# Mutations in a minibinder against a DUF2288 domain-containing protein

The target was a DUF2288 domain-containing protein from Geobacteraceae.

Target sequence: MSAIKEELATKIDSTDWLSLRAHLERGGVIIVDPMLDLAEVGAAVANDEVKTVERWLLSGLLSKPSAEQIQAWDAESGKSFLCLIVSPYVLAQEERPVKG

Starting binder sequence: SSEFENHFKRVMKMFKEFRKKAVKYLKKAKKKGKRPSKKELKAFGEKKAEKYRKKYDIEDEEFAEFLYEHLKKILDELN

Modelled complex:
């Protein structure tokens, strides 16, 4: 595990959708599929690992929020994400549903 | 701007163009009462991958397969 990945893992925080939604206007939100390790993705972005990120983008494991996703998340109560800032991007990964 | 940012922008622009062409292709087929076969969908993805690899500087060996998967998602949205 790289030192950068370990450092980034300590900076992952939970954020509600409404707070994350406010960042969409800057276009810096990247959605990370639940099957990926968020810290690993952050490290790849920080280290300019272009081929690795290309594969994730092409496969849809990294994406920009779609209008359909935004609409669905706007309708969900208590929607939250694990978030990691790798400036200027906010990497956001859906958390498991809140029981309730 | 980093090399990641430049490449990210190219890939996003590629997907925007691909979606535009895919929607047009799928809607034309629907008007004719046809659902494209798996083989036809793959051929569309392969043709676009060949064109877009050069246009958008995309090197991934599985690019055509990823476009096919995206095309299937677009087809589901249109149904």

All structures and binding outcomes described here were computed, not measured.

## Phe63→Trp and Phe66→Leu

In binder helix 3, Phe63 lay against target Leu58, and Phe66 against target Arg55, Leu58 and Ser59. The variant carrying both mutations was predicted to fall far short of the starting design, the initial baseline. It had no reliable bound arrangement, so neither mutation could be singled out.

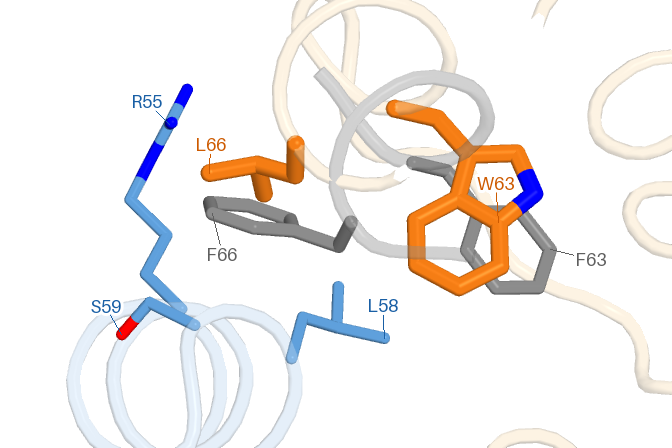
Binder Phe63→Trp and Phe66→Leu (old side chains gray, new ones orange) beside target Arg55, Leu58 and Ser59 (blue). The close-ups each come from a single predicted structure, whose polar contacts are dashed; the text counts only contacts that most of the models share.

## Glu5→Gln, Phe66→Gln and His70→Thr

Binder Glu5 touched target Tyr89, Phe66 covered target Arg55, Leu58 and Ser59, and His70 hydrogen-bonded to the target's Leu58 backbone. When the three mutations were introduced, modelled binding weakened. Gln5 added target Pro88, but Gln66 lost target Arg55 and Thr70 made no lasting contact. The losses in helix 3 probably outweighed the gain.

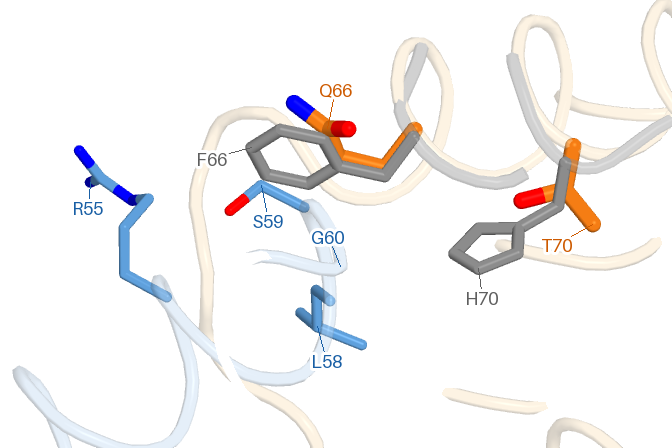
Binder Phe66→Gln and His70→Thr with target Arg55, Leu58, Ser59 and Gly60.

## His70→Phe

This mutation replaced only the binder histidine bonded to the backbone of target Leu58. Compared with the baseline, it was predicted to reduce affinity sharply. Phe70, whose ring cannot form that bond, found no stable partner. The preceding variant lost the same bond at less cost, so the bond alone may not explain the drop.

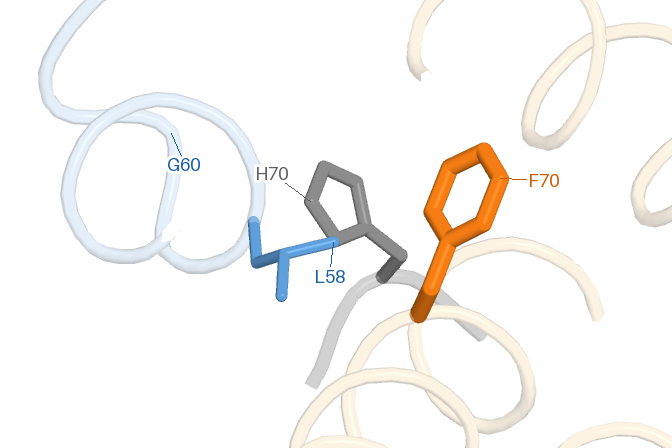
Binder His70→Phe near target Leu58 and Gly60.

## Glu5→Arg, Phe15→Leu and Ile58→Asn

Binder Glu5 rested on target Tyr89 and Phe15 on target Leu58, while the binder's loop residue Ile58 grazed target Glu54 and Leu58. The triple variant greatly underperformed the baseline in predicted binding and could not be placed with confidence. Thinner hydrophobic cover for target Leu58 was one possible cause.

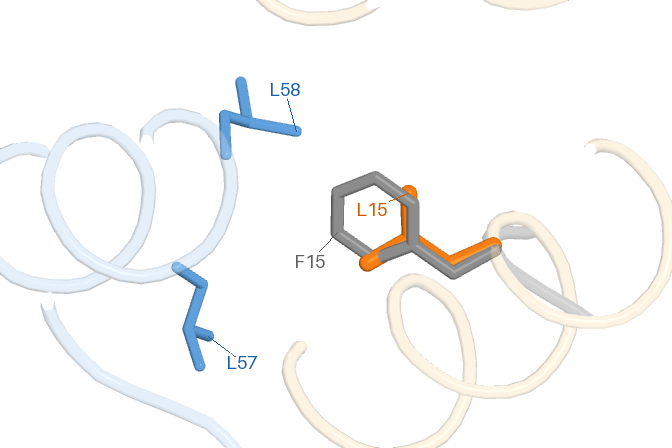
Binder Phe15→Leu, overlaid on the baseline pose, with target Leu57 and Leu58.

## Glu5→Leu, Met14→Arg and Phe66→Met

Binder Glu5 contacted target Tyr89, Met14 brushed target Leu58, and Phe66 spanned target Arg55, Leu58 and Ser59. With these mutations in the baseline, computed binding was much weaker. No dependable complex emerged to show which change mattered.

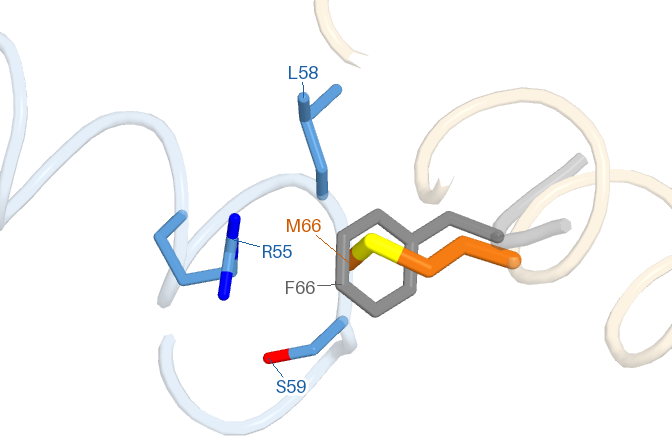
Binder Phe66→Met, overlaid on the baseline pose, with target Arg55, Leu58 and Ser59.

## Phe8→Lys

Phe8, in binder helix 1, sat among target Ile30, Leu57, Lys64 and Tyr89. Lysine was predicted to lower affinity severely, and the binder's position became uncertain. A flexible, positive side chain probably suited neither this largely hydrophobic patch nor the nearby target lysine.

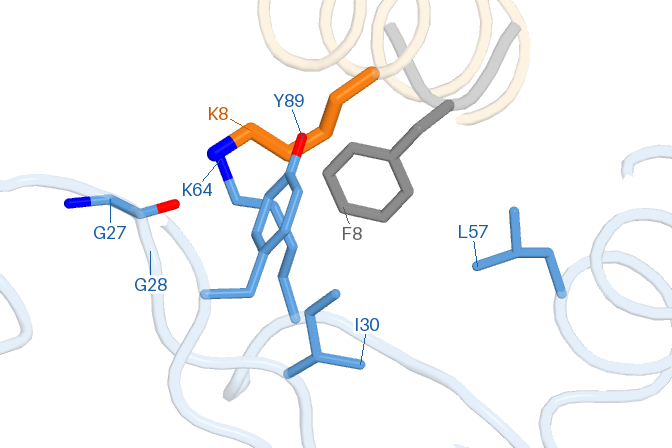
Binder Phe8→Lys, overlaid on the baseline pose, with target Ile30, Leu57, Lys64 and Tyr89.

## His7→Leu

His7, in binder helix 1, touched target Val50 and Glu54 and hydrogen-bonded to the latter. The leucine variant outperformed the baseline in predicted binding and became the new baseline.

Leu7 kept both neighbours, without the hydrogen bond, and added target Val53 and Leu57. Elsewhere, binder Val11 reached target Leu58, while binder Phe4 lost a backbone hydrogen bond to target Asp48. Broader nonpolar packing along the target helix was apparently worth more than the polar contacts surrendered.

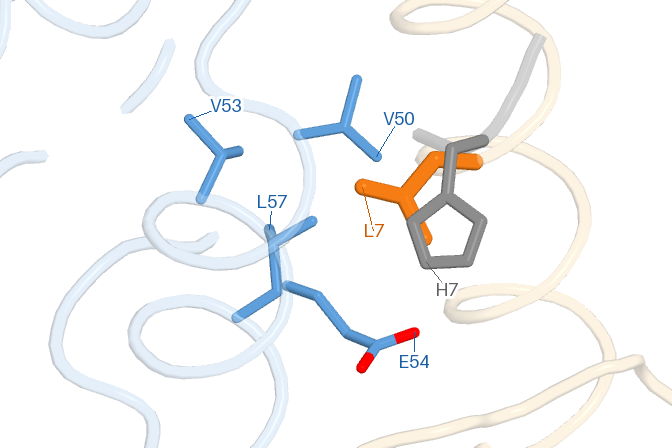
Binder His7→Leu against target Val50, Val53, Glu54 and Leu57.

## Val11→Trp and His70→Ile

In the new baseline, binder Val11 lay against target Leu57 and Leu58, and binder His70 had no consistent contact. When both were mutated, predicted binding weakened greatly, leaving no well-defined complex. Tryptophan may have been too bulky for the valine's space, although Ile70 could also have contributed.

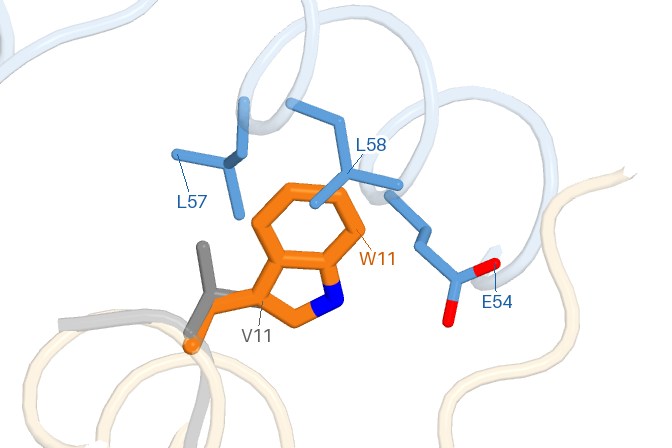
Binder Val11→Trp, overlaid on the baseline pose, with target Glu54, Leu57 and Leu58.

## Phe15→Trp, Glu59→Arg and Glu62→Lys

Binder Phe15 touched target Leu58. In the binder loop, Glu59 made a backbone hydrogen bond to target Glu54, and Glu62 skimmed target Arg55. Together the mutations were predicted to preserve affinity, and they were not kept. Trp15 held its contact and bonded to the target's Leu57 backbone, Arg59 retained the loop's bond, and Lys62 pressed against the likewise positive target Arg55. Repulsion may have offset the new bond.

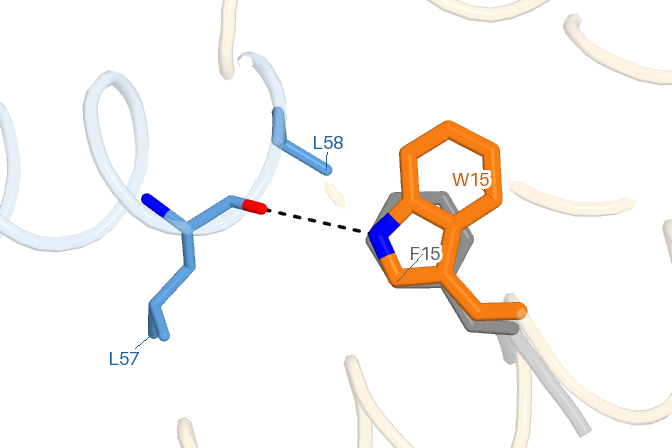
Binder Phe15→Trp beside target Leu57 and Leu58.

## Phe15→Pro and Glu59→Ser

This variant again changed binder Phe15, next to target Leu58, and binder Glu59, bonded to target Glu54. It bound far less well than the baseline in the prediction and lacked a trustworthy pose. Proline, which removes the aromatic ring and tends to break helices, was the likelier cause but was not tested alone.

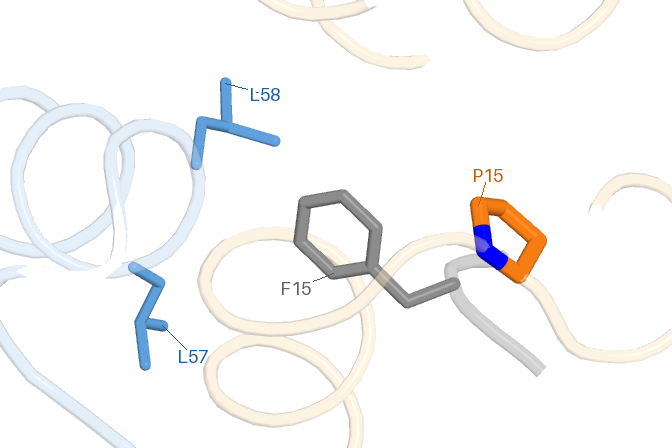
Binder Phe15→Pro, overlaid on the baseline pose, with target Leu57 and Leu58.

## Ser1→Asn

The binder's first residue made only glancing contact with target Asp48. When asparagine was introduced, modelled binding was essentially unchanged, and the baseline stood. Asn1 had no persistent partner, suggesting that this terminal side chain contributed little.

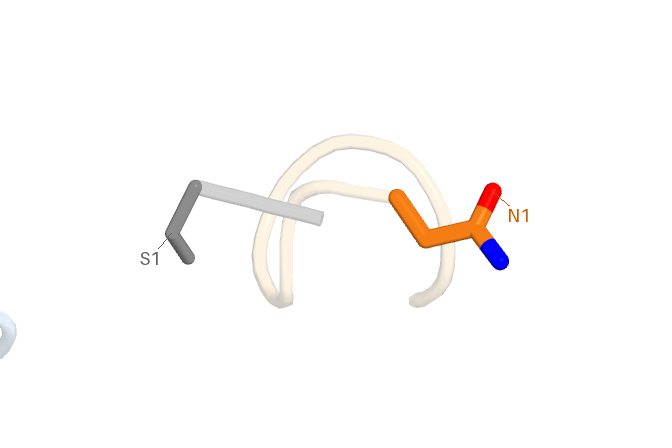
Binder Ser1→Asn, with the baseline overlaid on the variant's pose and no target residue close enough to draw.

## Glu3→Ala, Glu59→Lys and Phe66→His

Binder Glu3 sat near target Asp48, another negative residue. Binder Glu59 bonded through its backbone to target Glu54, and Phe66 covered target Arg55, Leu58 and Ser59. The combination was predicted to enhance affinity, and all three mutations were carried forward.

Ala3 settled against target Asp48, Lys59 kept the backbone bond, and His66 retained target Leu58 and Ser59. Binder Phe4 gained target Ile30, while binder Asp60 lost its salt bridge to target Arg55. Relief of repulsion at position 3 was a plausible explanation, though no variant isolated it.

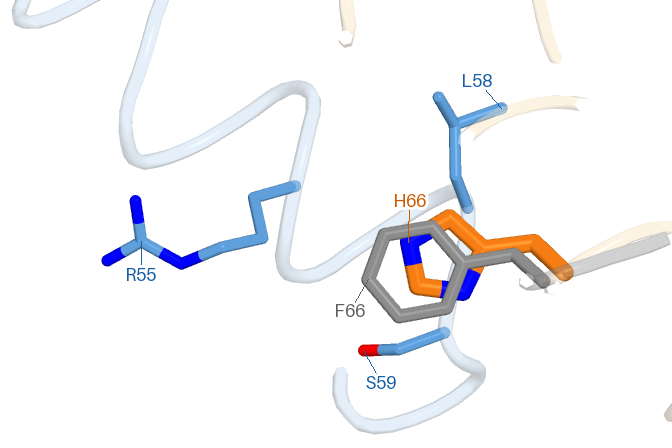
Binder Phe66→His with target Arg55, Leu58 and Ser59.

## Met12→Asp, Asp60→Leu and Phe63→Ile

Binder Met12 leaned on target Lys64. Binder Asp60 and Phe63 both met target Leu58, and Asp60 also made a backbone hydrogen bond to target Glu54. The variant fell far below the baseline in computed binding.

Asp12 and Leu60 had no stable contacts, and Ile63 scarcely reached target Leu58. The binder shifted, gaining contacts through Ser1 and Phe4 but losing those of Ala3 with target Asp48, Phe4 with target Ile30 and Lys59 with target Glu54. A loosened hold around target Leu58 may have allowed the movement.

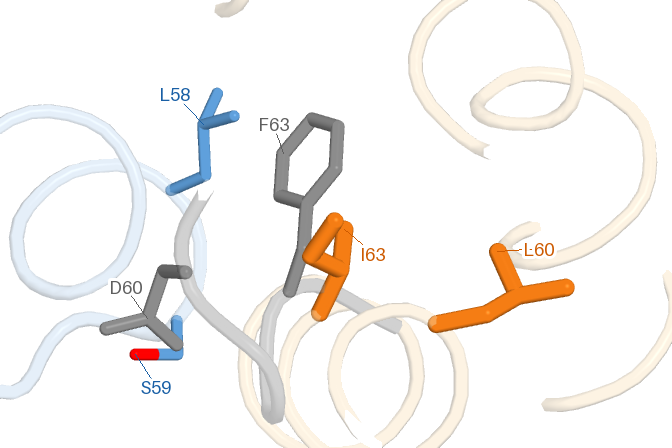
Binder Asp60→Leu and Phe63→Ile near target Leu58 and Ser59, with the baseline overlaid on the variant's pose.

## Asp60→Glu

Binder Asp60 touched target Leu58 and made its backbone bond to target Glu54 despite their like charges. With glutamate in its place, predicted binding stayed about level, and the mutation was not adopted. Glu60 kept these interactions and reached target Arg55, while binder Ser1 lost a hydrogen bond to target Asp48. The two acids appeared largely interchangeable.

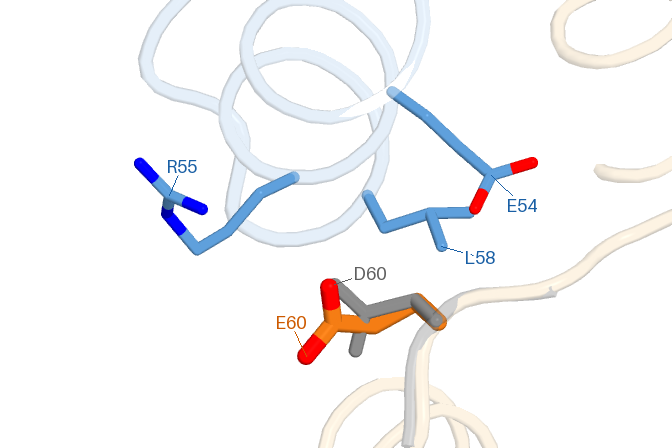
Binder Asp60→Glu with target Glu54, Arg55 and Leu58.

## Glu5→Arg and Phe8→Tyr

In this baseline, binder Glu5 only brushed target Tyr89, while binder Phe8 contacted target Ile30, Leu57, Lys64 and Tyr89. The pair of mutations was predicted to raise affinity and entered the baseline.

Arg5 packed against target Tyr89, and Tyr8 kept target Ile30, Leu57 and Tyr89. Neither Tyr8 nor binder Met12 now rested on target Lys64. Arginine's long side chain may have covered the target's aromatic ring better while tyrosine preserved the packing at position 8, but their contributions could not be separated.

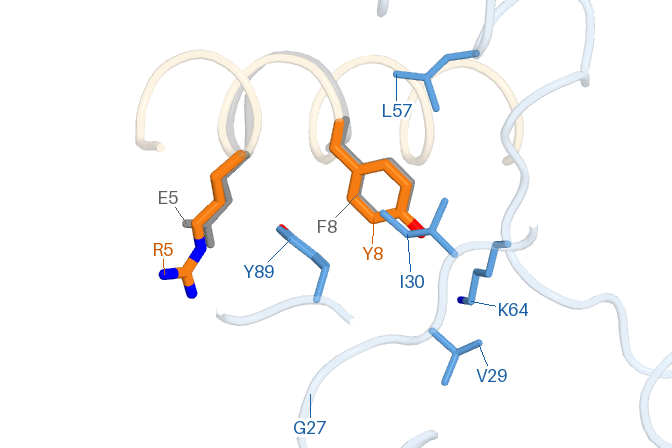
Binder Glu5→Arg and Phe8→Tyr with target Ile30, Leu57, Lys64 and Tyr89.

## Lys32→Ala

Lys32, far along binder helix 1, made no regular contact with the target. The alanine variant matched the baseline in predicted binding and was not retained. Ala32 made none either, consistent with a position outside the interface.

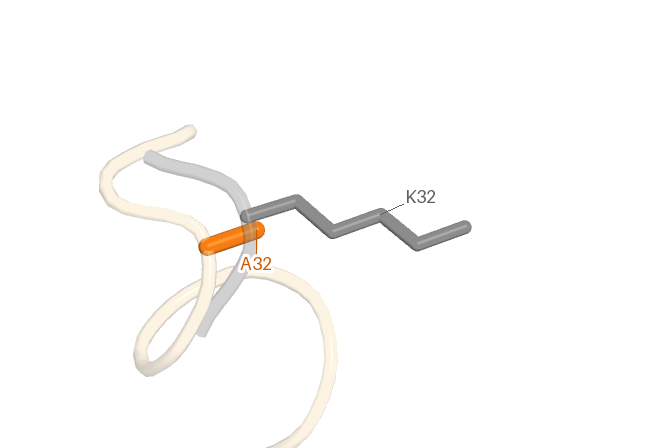
Binder Lys32→Ala, with no target residue near enough to draw.

## Leu7→Phe and His66→Asn

Binder Leu7 fitted against target Val50, Val53, Glu54 and Leu57, and binder His66 against target Leu58 and Ser59. When both mutations were introduced, modelled binding weakened sharply.

Phe7 lost target Val50, and Asn66 lost target Ser59. Binder Ala3 and Val11 parted from target Asp48 and Leu57, respectively, and binder Asp60 traded its backbone bond to target Glu54 for simple packing. The rigid ring may have disturbed the seating of helix 1, although the smaller Asn66 could have shared responsibility.

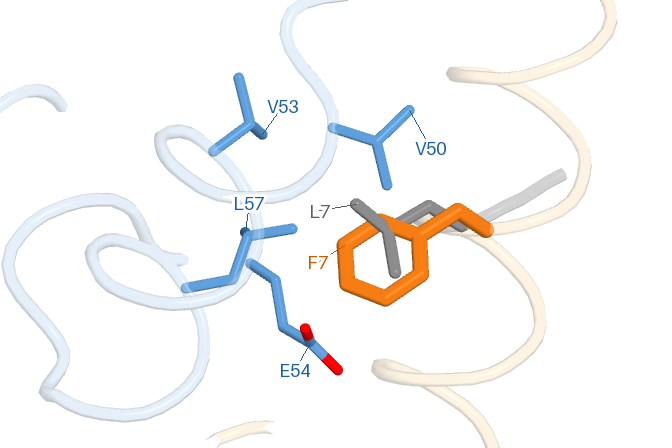
Binder Leu7→Phe with target Val50, Val53, Glu54 and Leu57.

## Phe4→Tyr

Binder Phe4 nestled among target Ile30, Val45, Val53 and Tyr89 and again made a backbone hydrogen bond to target Asp48. Relative to the baseline, tyrosine was predicted to reduce affinity. Tyr4 kept the bond but lost target Ile30, and binder Ala3 lost target Asp48. This hydrophobic pocket probably accommodated the added hydroxyl poorly.

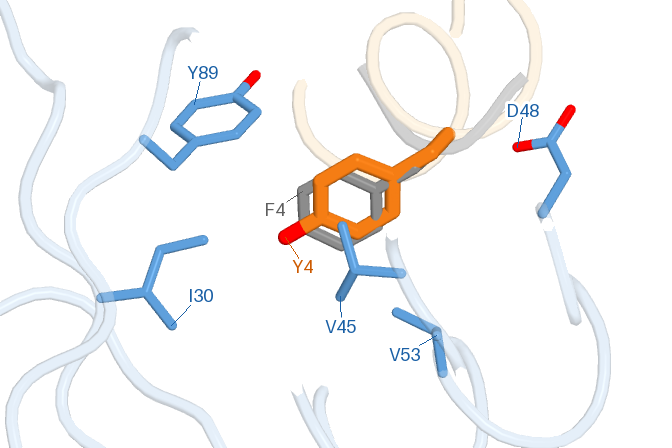
Binder Phe4→Tyr among target Ile30, Val45, Asp48, Val53 and Tyr89.

## Lys59→Arg

Binder Lys59 engaged target Glu54 through a backbone hydrogen bond. The arginine variant was level with the baseline in computed binding and was not kept. The bond persisted, and binder Ser1 gained one to the backbone of target Val45. The side chain at position 59 probably mattered little because the contact used the main chain.

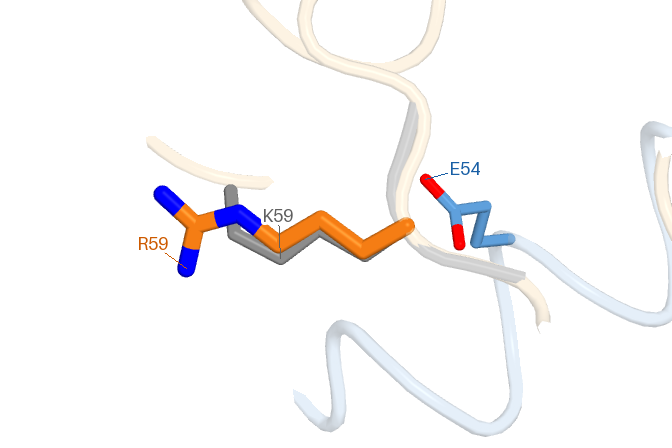
Binder Lys59→Arg beside target Glu54.

## The final design

The best design carried Glu3→Ala, Glu5→Arg, His7→Leu, Phe8→Tyr, Glu59→Lys and Phe66→His. It was predicted to bind far better than the starting design, with a confidently modelled interface.

Final binder sequence: SSAFRNLYKRVMKMFKEFRKKAVKYLKKAKKKGKRPSKKELKAFGEKKAEKYRKKYDIKDEEFAEHLYEHLKKILDELN

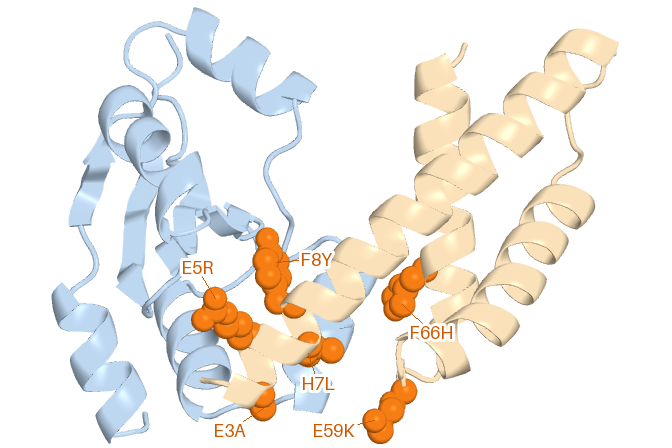
The final complex, with the target pale blue, the binder pale orange and side chains that differ from the start as orange spheres.

## What the predictions favored

The predictions favored a hydrophobic face on binder helix 1. Phenylalanine at position 4 filled the pocket of target Ile30, Val45, Val53 and Tyr89, leucine at 7 lay along the target helix from Val50 to Leu57, and an aromatic ring at 8 covered target Ile30, Leu57 and Tyr89. A small, neutral residue at 3 and arginine at 5 also appeared suitable, though each was tested only alongside other mutations.

They also favored enclosing target Leu58 with binder Phe15, Ile58, Phe63 and a phenylalanine or histidine at 66, while binder His70 bonded to the target backbone there. Binder loop positions 59 and 60 held target Glu54 through backbone hydrogen bonds, accepting either charge at 59 and either acid at 60.

The clearest things to avoid in the binder were lysine at 8, tyrosine at 4 and phenylalanine at 70. Combined mutations argued less directly against large rings at 7 or 11, proline at 15, and smaller, nonaromatic replacements for the rings around target Leu58.